The starting design was a 64-residue minibinder that lay against a HEAT repeat domain-containing protein from Gammaproteobacteria, touching it with its second and third helices and the loop between them.

Target sequence: MTLEQAIANWDGKSASDIKEIYQRHCGTDSFTASLIKSLAPGDLQIGASWLLKHYLENNNTLDSDQLSAIYQSLSALGHWQARLHILQCIPMMPIGKPETKTVEGFLRSCLADSNKFIRAWAYNGFFELAMQYPEYRPETRQFFDMALRDEAPSVKARIRNIMQSSAYQKAFED

Starting binder: SEKEIIESMKGNHYAKLQYIEDRADDDDEEGIDISGVSDETAEKAWEIMHKDGVKAAIKYLKSL

Predicted structure:
């Protein structure tokens, strides 16, 4: 069974089943290329983005061409689960300078999402962008201050965890 | 019904975390970073909620 067939057969829910797909396919040379291709519009992107997240969480890396291809696919992510998975990947995916405007636009749209999980990780994404590109730091601080007044408790909790990190304090609180 | 809610949640860890967090006490102003928990942790919190109640599930999630 090909990786694409296995993803297509996945129920979209079972974590144990998609972990099994990962274990069977992650050793193939085409694994990451197939996942990136499967971020195209359609039903494969939910599982593909899950597997990509899992790949990165297992301390694997992507090269600059792969990172650029993923960031170029952001507008194709029609399923909220795929958007969330990719948002959660951003801390492990360095943002190239040519991709900054595309990533910024994606993050702004995600800050307005009705899904609080997506908003939480959009704030996290702005932190990651601002760590790489200091010109985003003033606006990111403004977003955090507003969110601590107005956001859902779970979103505030993620923001407080970021603000307590040494990386944030060093970069934002000179 | 609660049975219908439980059945609709099978396999959906995001919905389970949302269900638990929505039922947190209004006095819990600090909240829990539920968007960062693993699928396995979400399943365990769900099991704790049904065995021991939502306050136990929240306590579990806060202990992580």
């Amino acid at each position: 069974m090909t990786l694409e067939q296995a993803i297509a057969n996945w129920d979209g829910k079972s974590a144990s089943d998609i972990k099994e797909i990962y274990q069977r396919h992650c050793g193939t040379d085409s694994f990451t290329a197939s996942l990136i291709k499967s971020l195209a519009p359609g039903d494969l992107q939910i599982g593909a983005s899950w597997l990509l997240k899992h790949y990165l969480e297992n301390n694997n890396t992507l090269d600059s061409d792969q990172l650029s291809a993923i960031y170029q696919s952001l507008s194709a992510l029609g399923h909220w689960q795929a958007r969330l998975h990719i948002l959660q990947c951003i801390p492990m995916m360095p943002i190239g300078k040519p991709e900054t405007k595309t990533v910024e636009g994606f993050l702004r749209s995600c800050l307005a999402d009705s899904n609080k999980f997506i908003r939480a990780w959009a704030y996290n994404g702005f932190f990651e962008l601002a760590m790489q590109y200091p010109e985003y730091r003033p606006e990111t601080r403004q977003f955090f201050d507003m969110a601590l007044r107005d956001e859902a408790p779970s979103v505030k909790a993620r923001i407080r965890n970021i603000m307590q990190s040494s990386a944030y304090q060093k970069a934002f609180e000179d | 019904s609660e049975k219908e809610i439980i059945e609709s949640m099978k396999g959906n860890h995001y919905a389970k975390l949302q269900y638990i967090e929505d039922r947190a006490d209004d006095d819990d102003e600090e909240g829990i970073d539920i968007s960062g928990v693993s699928d396995e942790t979400a399943e365990k919190a769900w099991e704790i909620m049904h065995k021991d109640g939502v306050k136990a599930a929240i306590k579990y999630l806060k202990s992580l």

All structures and outcomes described here came from a prediction model and may not reflect real binding.

On helix 2, Y14 rested against the target's W80, L84 and F117, L17 also met F117, and E21 formed a salt bridge with target K116. In the loop, the backbone of E30 hydrogen-bonded to target R160, D33 paired with target R158, and I34 lay against target F117 and S154. Binder S35 hydrogen-bonded to target Q88 and W121. On helix 3, D39 touched target A15 and hydrogen-bonded to target W50. Each variant was made from, and compared with, the best design so far, called the template.

The loop change I34T was predicted to leave the complex about as stable as before. The smaller, more polar threonine only grazed target F117, while binder Q18 and E21 picked up packing on that ring, perhaps compensating. The starting design remained the template.

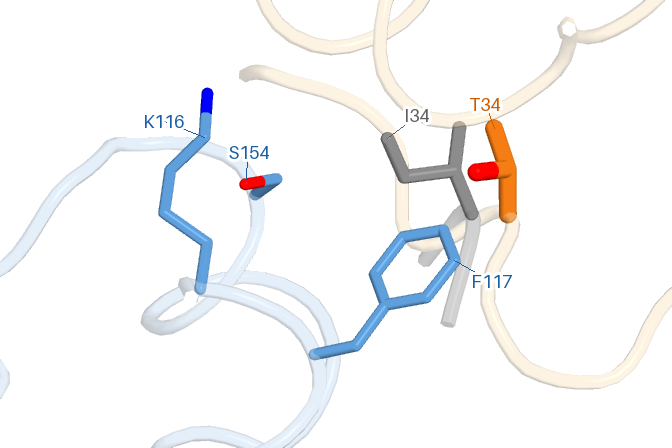
I34T near target K116, F117 and S154, with the old side chain gray, the new one orange and target residues blue. Dashes in these pictures mark polar contacts in a single prediction; the description keeps to bonds found in a majority of the models.

With I34F, modelled binding suffered. The binder could not be placed with confidence, so there were no new contacts to inspect. Since threonine had been tolerated, the aromatic ring may have been too bulky for the space beside target F117 and S154.

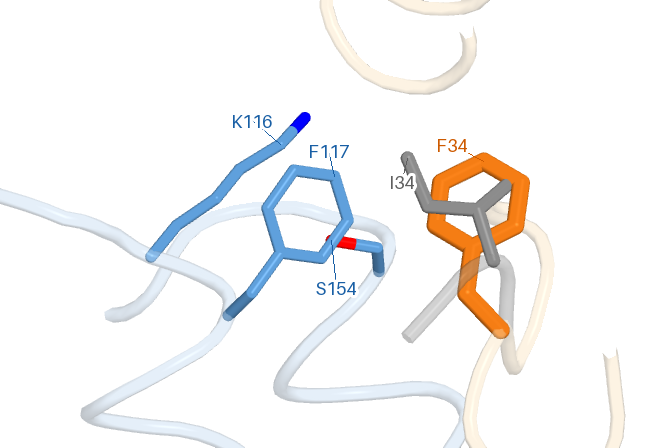
I34F beside target K116, F117 and S154.

Weaker binding was computed for G36D. This loop glycine had sat at the edge of target W121 and R158, and the variant had no reliable placement. A nearby arginine does not guarantee a salt bridge, and aspartate's size or charge may have disturbed the loop.

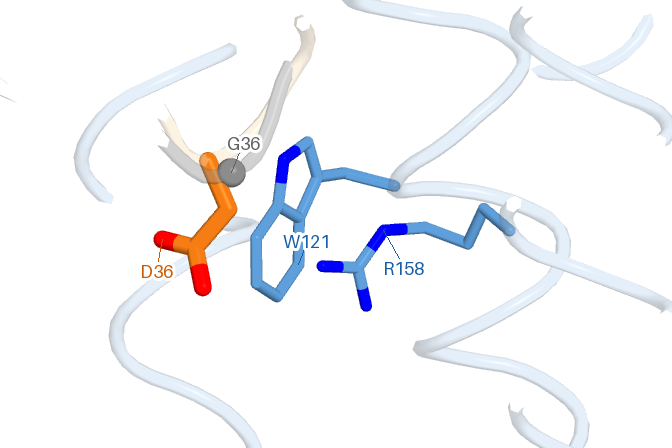
G36D with target W121 and R158.

The sequence containing I34L+D39E was predicted to bind more loosely. Leucine kept the packing on target F117 and S154, but the longer glutamate lost the hydrogen bond to target W50. Binder S35 also lost hydrogen bonds to target Q88 and W121, which new bonds elsewhere apparently did not offset. Neither change could be blamed alone.

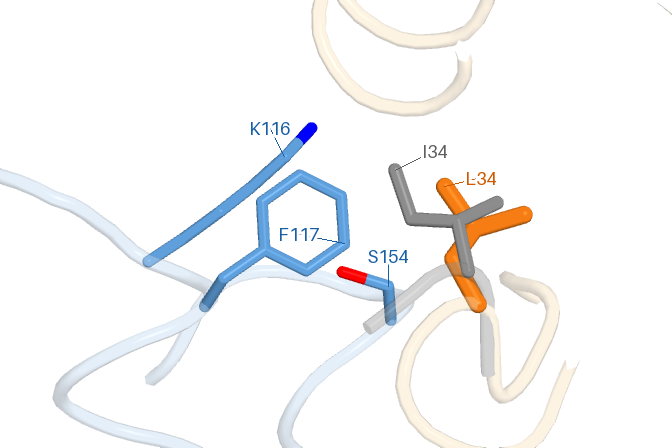
I34L beside target K116, F117 and S154.

With D39F introduced on helix 3, the predicted affinity rose, and this variant became the template. Phenylalanine gave up the hydrogen bond to target W50 but still lay against target A15, a small nonpolar surface that could suit a ring. Binder N12 and Q18 gained packing on target K13 and F117, respectively, while I34 lost its own, so the benefit may have come from a broader resettling.

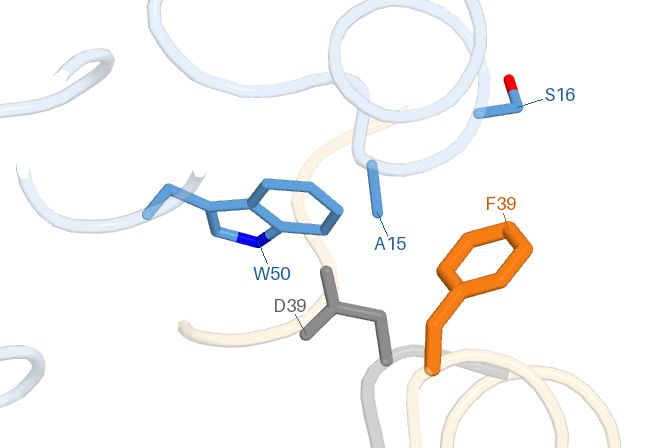
D39F near target A15, S16 and W50.

The D22P form performed far worse than the template in the model. Binder D22, on helix 2, had formed a salt bridge with target K116, whereas proline made no lasting contact. Proline also lacks the amide hydrogen that a helix needs, and distortion could explain why binder D25 lost its hydrogen bonds to target S154.

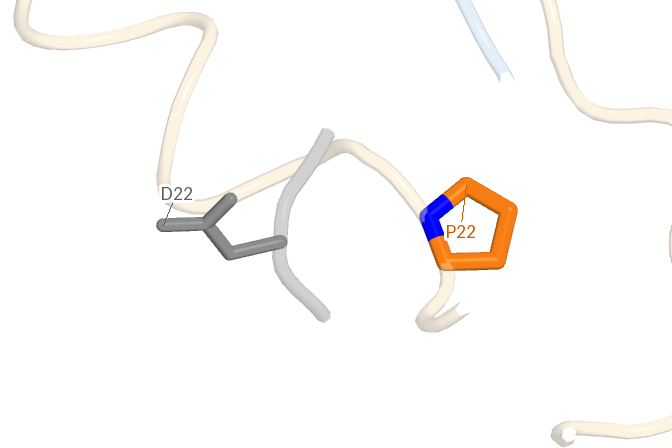
D22P, with the old binder laid onto the new pose and no target residue close enough to draw.

The loop pair E29D+D33L left the computed stability of the complex about the same and was not kept. Binder D29 gained a salt bridge with target K156. Leucine at 33 preserved the packing on target A157 and R158 but lost the salt bridge to R158 and a hydrogen bond to target N161. A gain and a loss may have cancelled.

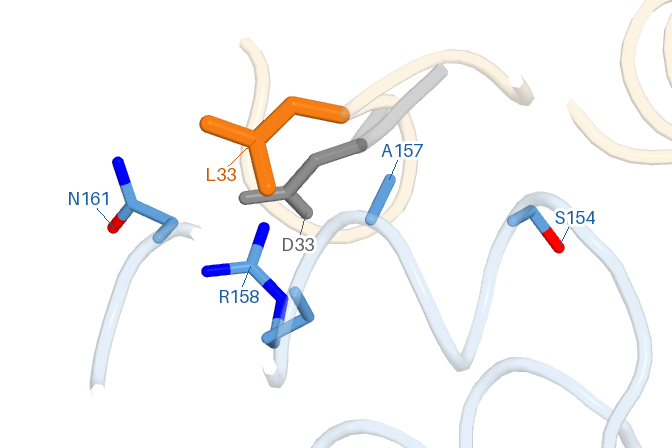
D33L among target S154, A157, R158 and N161.

With E29D alone, predicted binding improved greatly, giving a new template. The contacts did not readily explain this, since the shorter acid only brushed target P153 and R160. Elsewhere, binder H13 gained a backbone hydrogen bond with target K13 and I34 returned to target F117, though other contacts were lost. By comparison, D33L appeared to have erased this benefit in the preceding variant, suggesting that the polar bonds of D33 mattered.

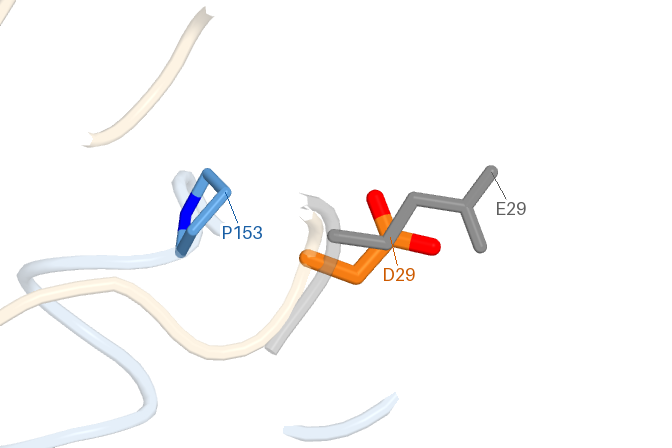
E29D next to target P153.

Much weaker binding was computed for S35W. Serine had fitted against target F117, hydrogen-bonding to target W121 and, through its backbone, to target Q88. With tryptophan the model found no trustworthy arrangement, probably because so large a ring could not fit this site.

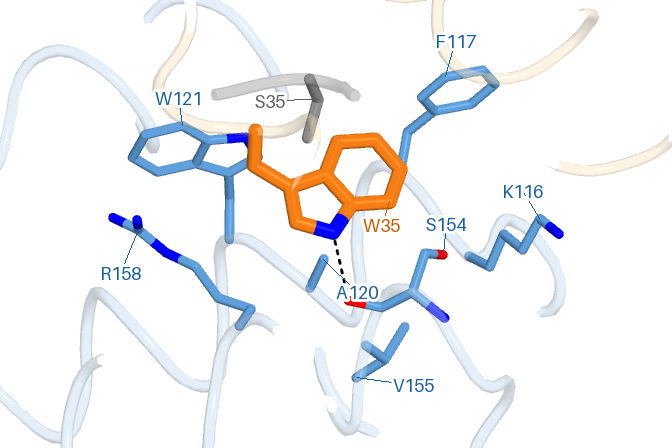
S35W with target K116, F117, A120, W121, S154, V155 and R158.

The sequence containing E21W+D29A bound far more loosely in the prediction. Binder E21 had stretched across target K116, F117 and S154 and hydrogen-bonded to S154, while D29 made only glancing contact. The variant's position was uncertain. Crowding by tryptophan, loss of the favorable aspartate, or both could have been responsible.

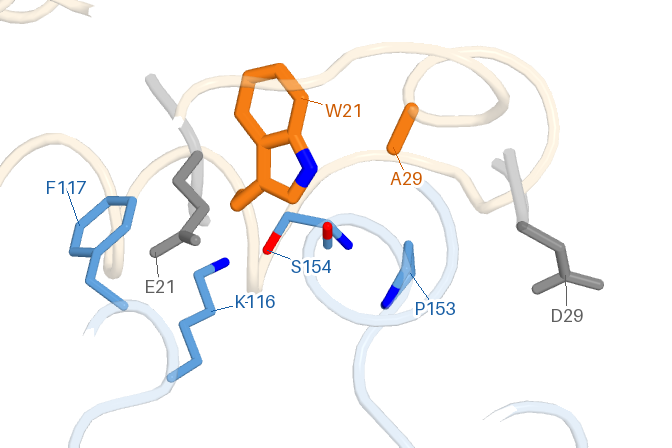
E21W+D29A with target K116, F117, P153 and S154.

With D25Y+D29L introduced, the expected affinity fell sharply. On helix 2, D25 had paired with target K116, packed against target P153 and hydrogen-bonded to both the backbone and side chain of target S154. Tyrosine could hardly copy that compact, charged network, but no dependable pose emerged, and its effect could not be separated from that of D29L.

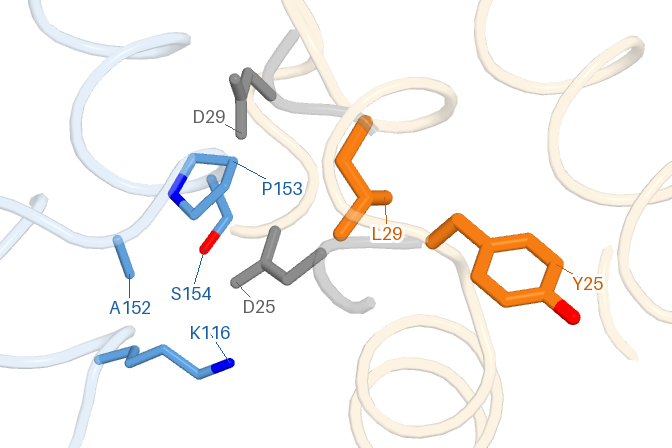
D25Y+D29L laid onto the earlier design's pose, with target K116, A152, P153 and S154.

The K16T+G36A form was predicted to perform better than the template, and both changes were carried forward. Position 16, on helix 2, made no persistent target contact before or after, and alanine at 36 only skimmed target W121. Binder Y14 gained packing on target L84 and F117, and F39 on target W50, although backbone bonds to target K13 and S14 disappeared. The benefit seemed indirect and could not be assigned to either change.

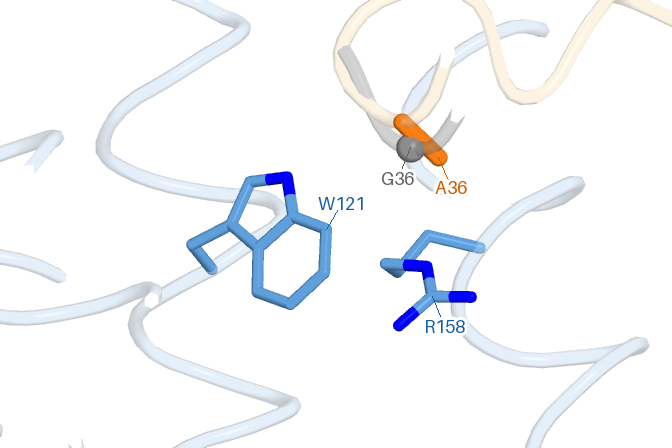
G36A near target W121 and R158.

N12L strongly destabilized the modelled complex. Both side chains lay against target K13, and binder H13 even gained contacts there, so the interface offered no clear explanation. Asparagine can adopt backbone angles that leucine disfavors, which may have mattered in this loop leading into helix 2.

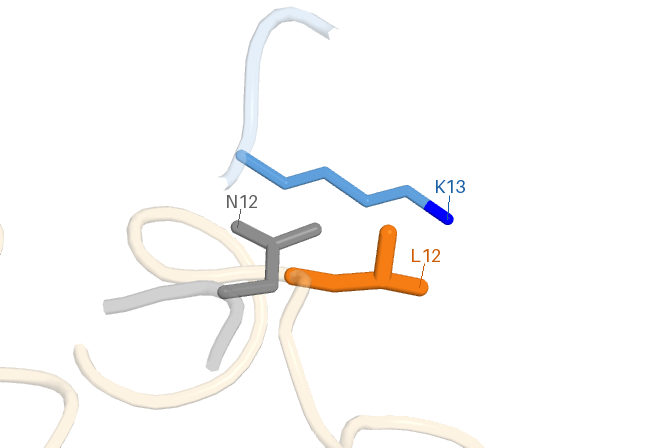
N12L beside target K13.

With A24D, predicted binding suffered. Neither residue at this helix 2 position held a target contact, yet neighboring D25 lost its salt bridge to target K116 and its packing on target P153. Aspartate favors helices less than alanine does, and another negative charge may have unsettled this already acidic stretch.

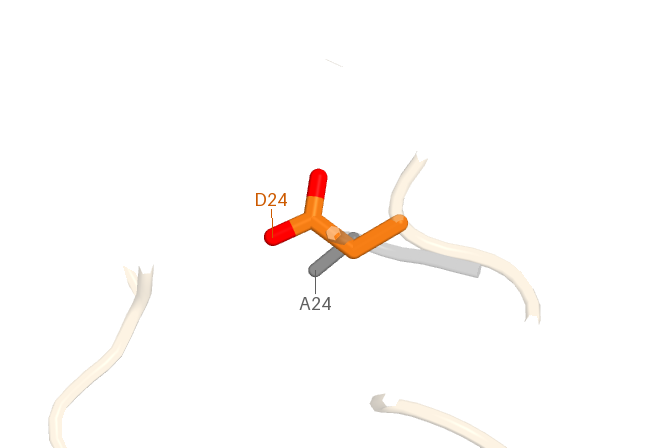
A24D, with no target residue near enough to be drawn.

Essentially unaltered binding was computed for F39D, which restored the starting residue. Packing on target A15 and W50 dwindled to a light touch on W50, and binder E40 lost its salt bridge with target K19. The template kept F39, but the ring's earlier advantage apparently depended on the rest of the sequence, which had since changed.

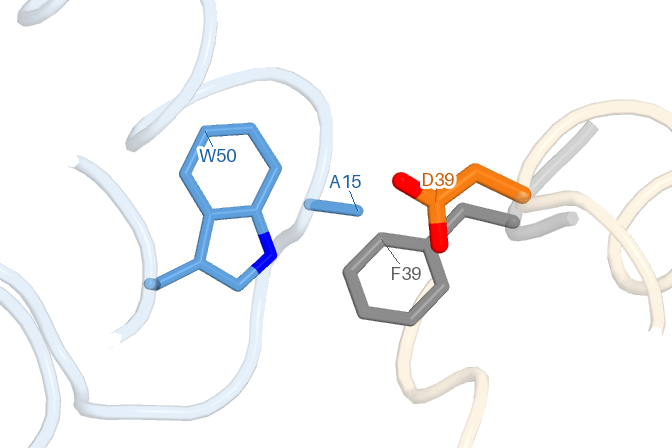
F39D with target A15 and W50.

The sequence containing E21A was expected to bind much more loosely. Alanine still met target F117 but no longer reached target K116 or S154. The binder shifted, and its Y14 came away from target W80 and L84. This single change suggested that glutamate's length and hydrogen-bonding tip helped hold helix 2 in register.

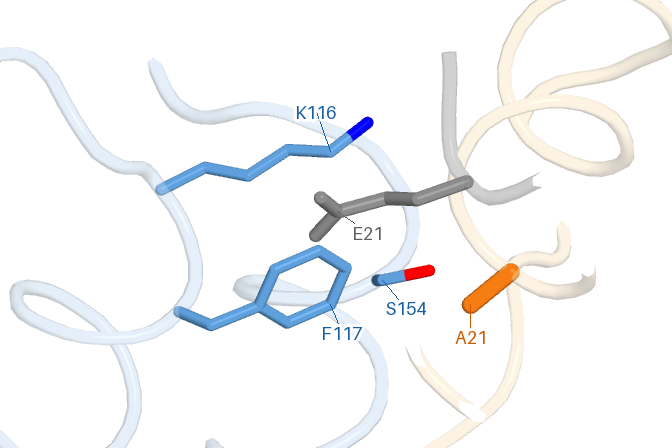
E21A near target K116, F117 and S154.

With E43D introduced, the computed affinity held about steady, and the template was retained. Neither acid at this helix 3 position engaged the target consistently, so shortening the side chain while keeping its charge presumably had little to disturb.

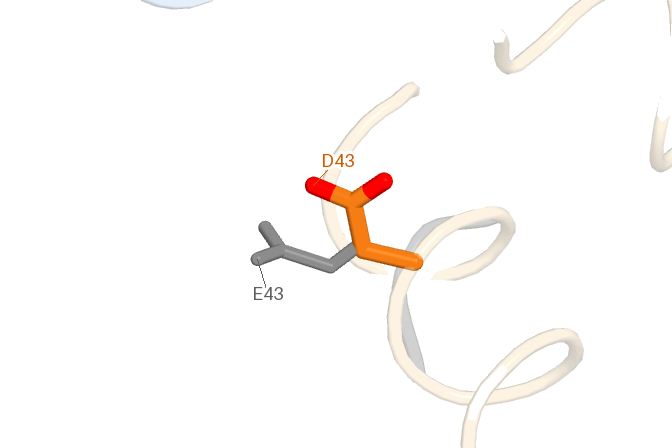
E43D, with no target residue within drawing distance.

The S35L form fared far worse than the template in the prediction. Leucine made only marginal contact with target Q88, W121 and R158, losing serine's hydrogen bonds and its packing on target F117. Binder Y14 also left F117. Together with S35W, this pointed to a need for a small polar residue here.

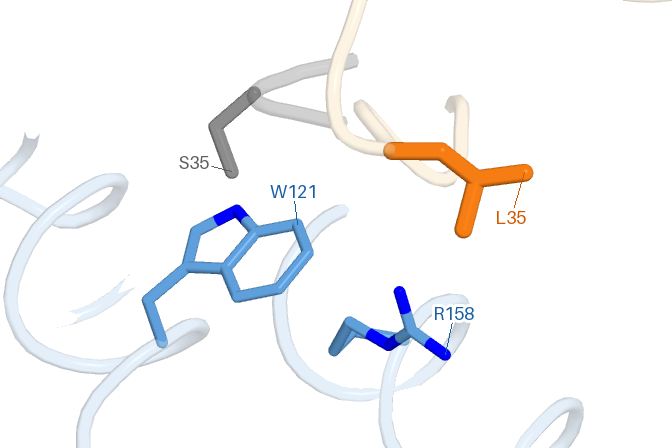
S35L with target W121 and R158, the old binder laid onto the new pose.

The best design overall carried K16T+E29D+G36A+D39F. It was predicted to bind far better than the starting design, and its interface was modelled with confidence.

Final binder: SEKEIIESMKGNHYATLQYIEDRADDDDDEGIDISAVSFETAEKAWEIMHKDGVKAAIKYLKSL

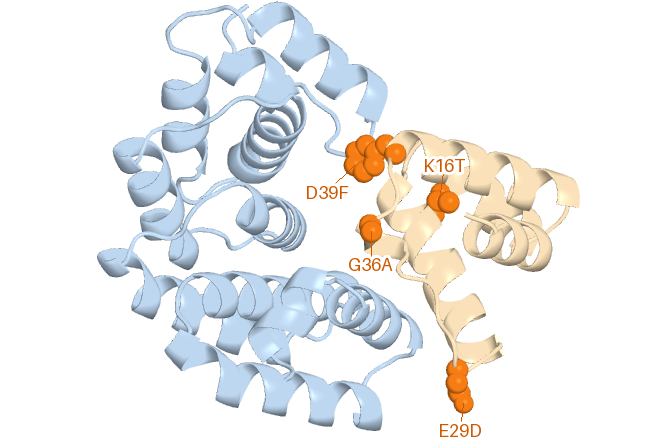
The whole final complex, with the target pale blue, the binder pale orange and the side chains that differ from the start as orange spheres.

For this target, the predictions favored a binder that covered the nonpolar patch around target W80, L84 and F117, here with Y14, L17 and Q18, and set acidic side chains beside it. Binder E21, D22 and D25 gathered around target K116 and S154 from an unbroken helix. In the loop, the preferred residues were aspartate at 33 facing target R158, a small hydrogen-bonding serine at 35 facing target Q88 and W121, and aspartate at 29, despite its scant contacts. Asparagine was strongly preferred to leucine at binder position 12. T16 and A36 were favored as a pair, while phenylalanine at 39 helped in one background and was dispensable in another.

The predictions disfavored bulky hydrophobic residues at binder position 35, phenylalanine at 34, proline at 22, alanine at 21, and aspartate at 24 or 36. Above all, they favored keeping the closely fitted polar contacts of helix 2 and the following loop over exchanging them for hydrophobic bulk.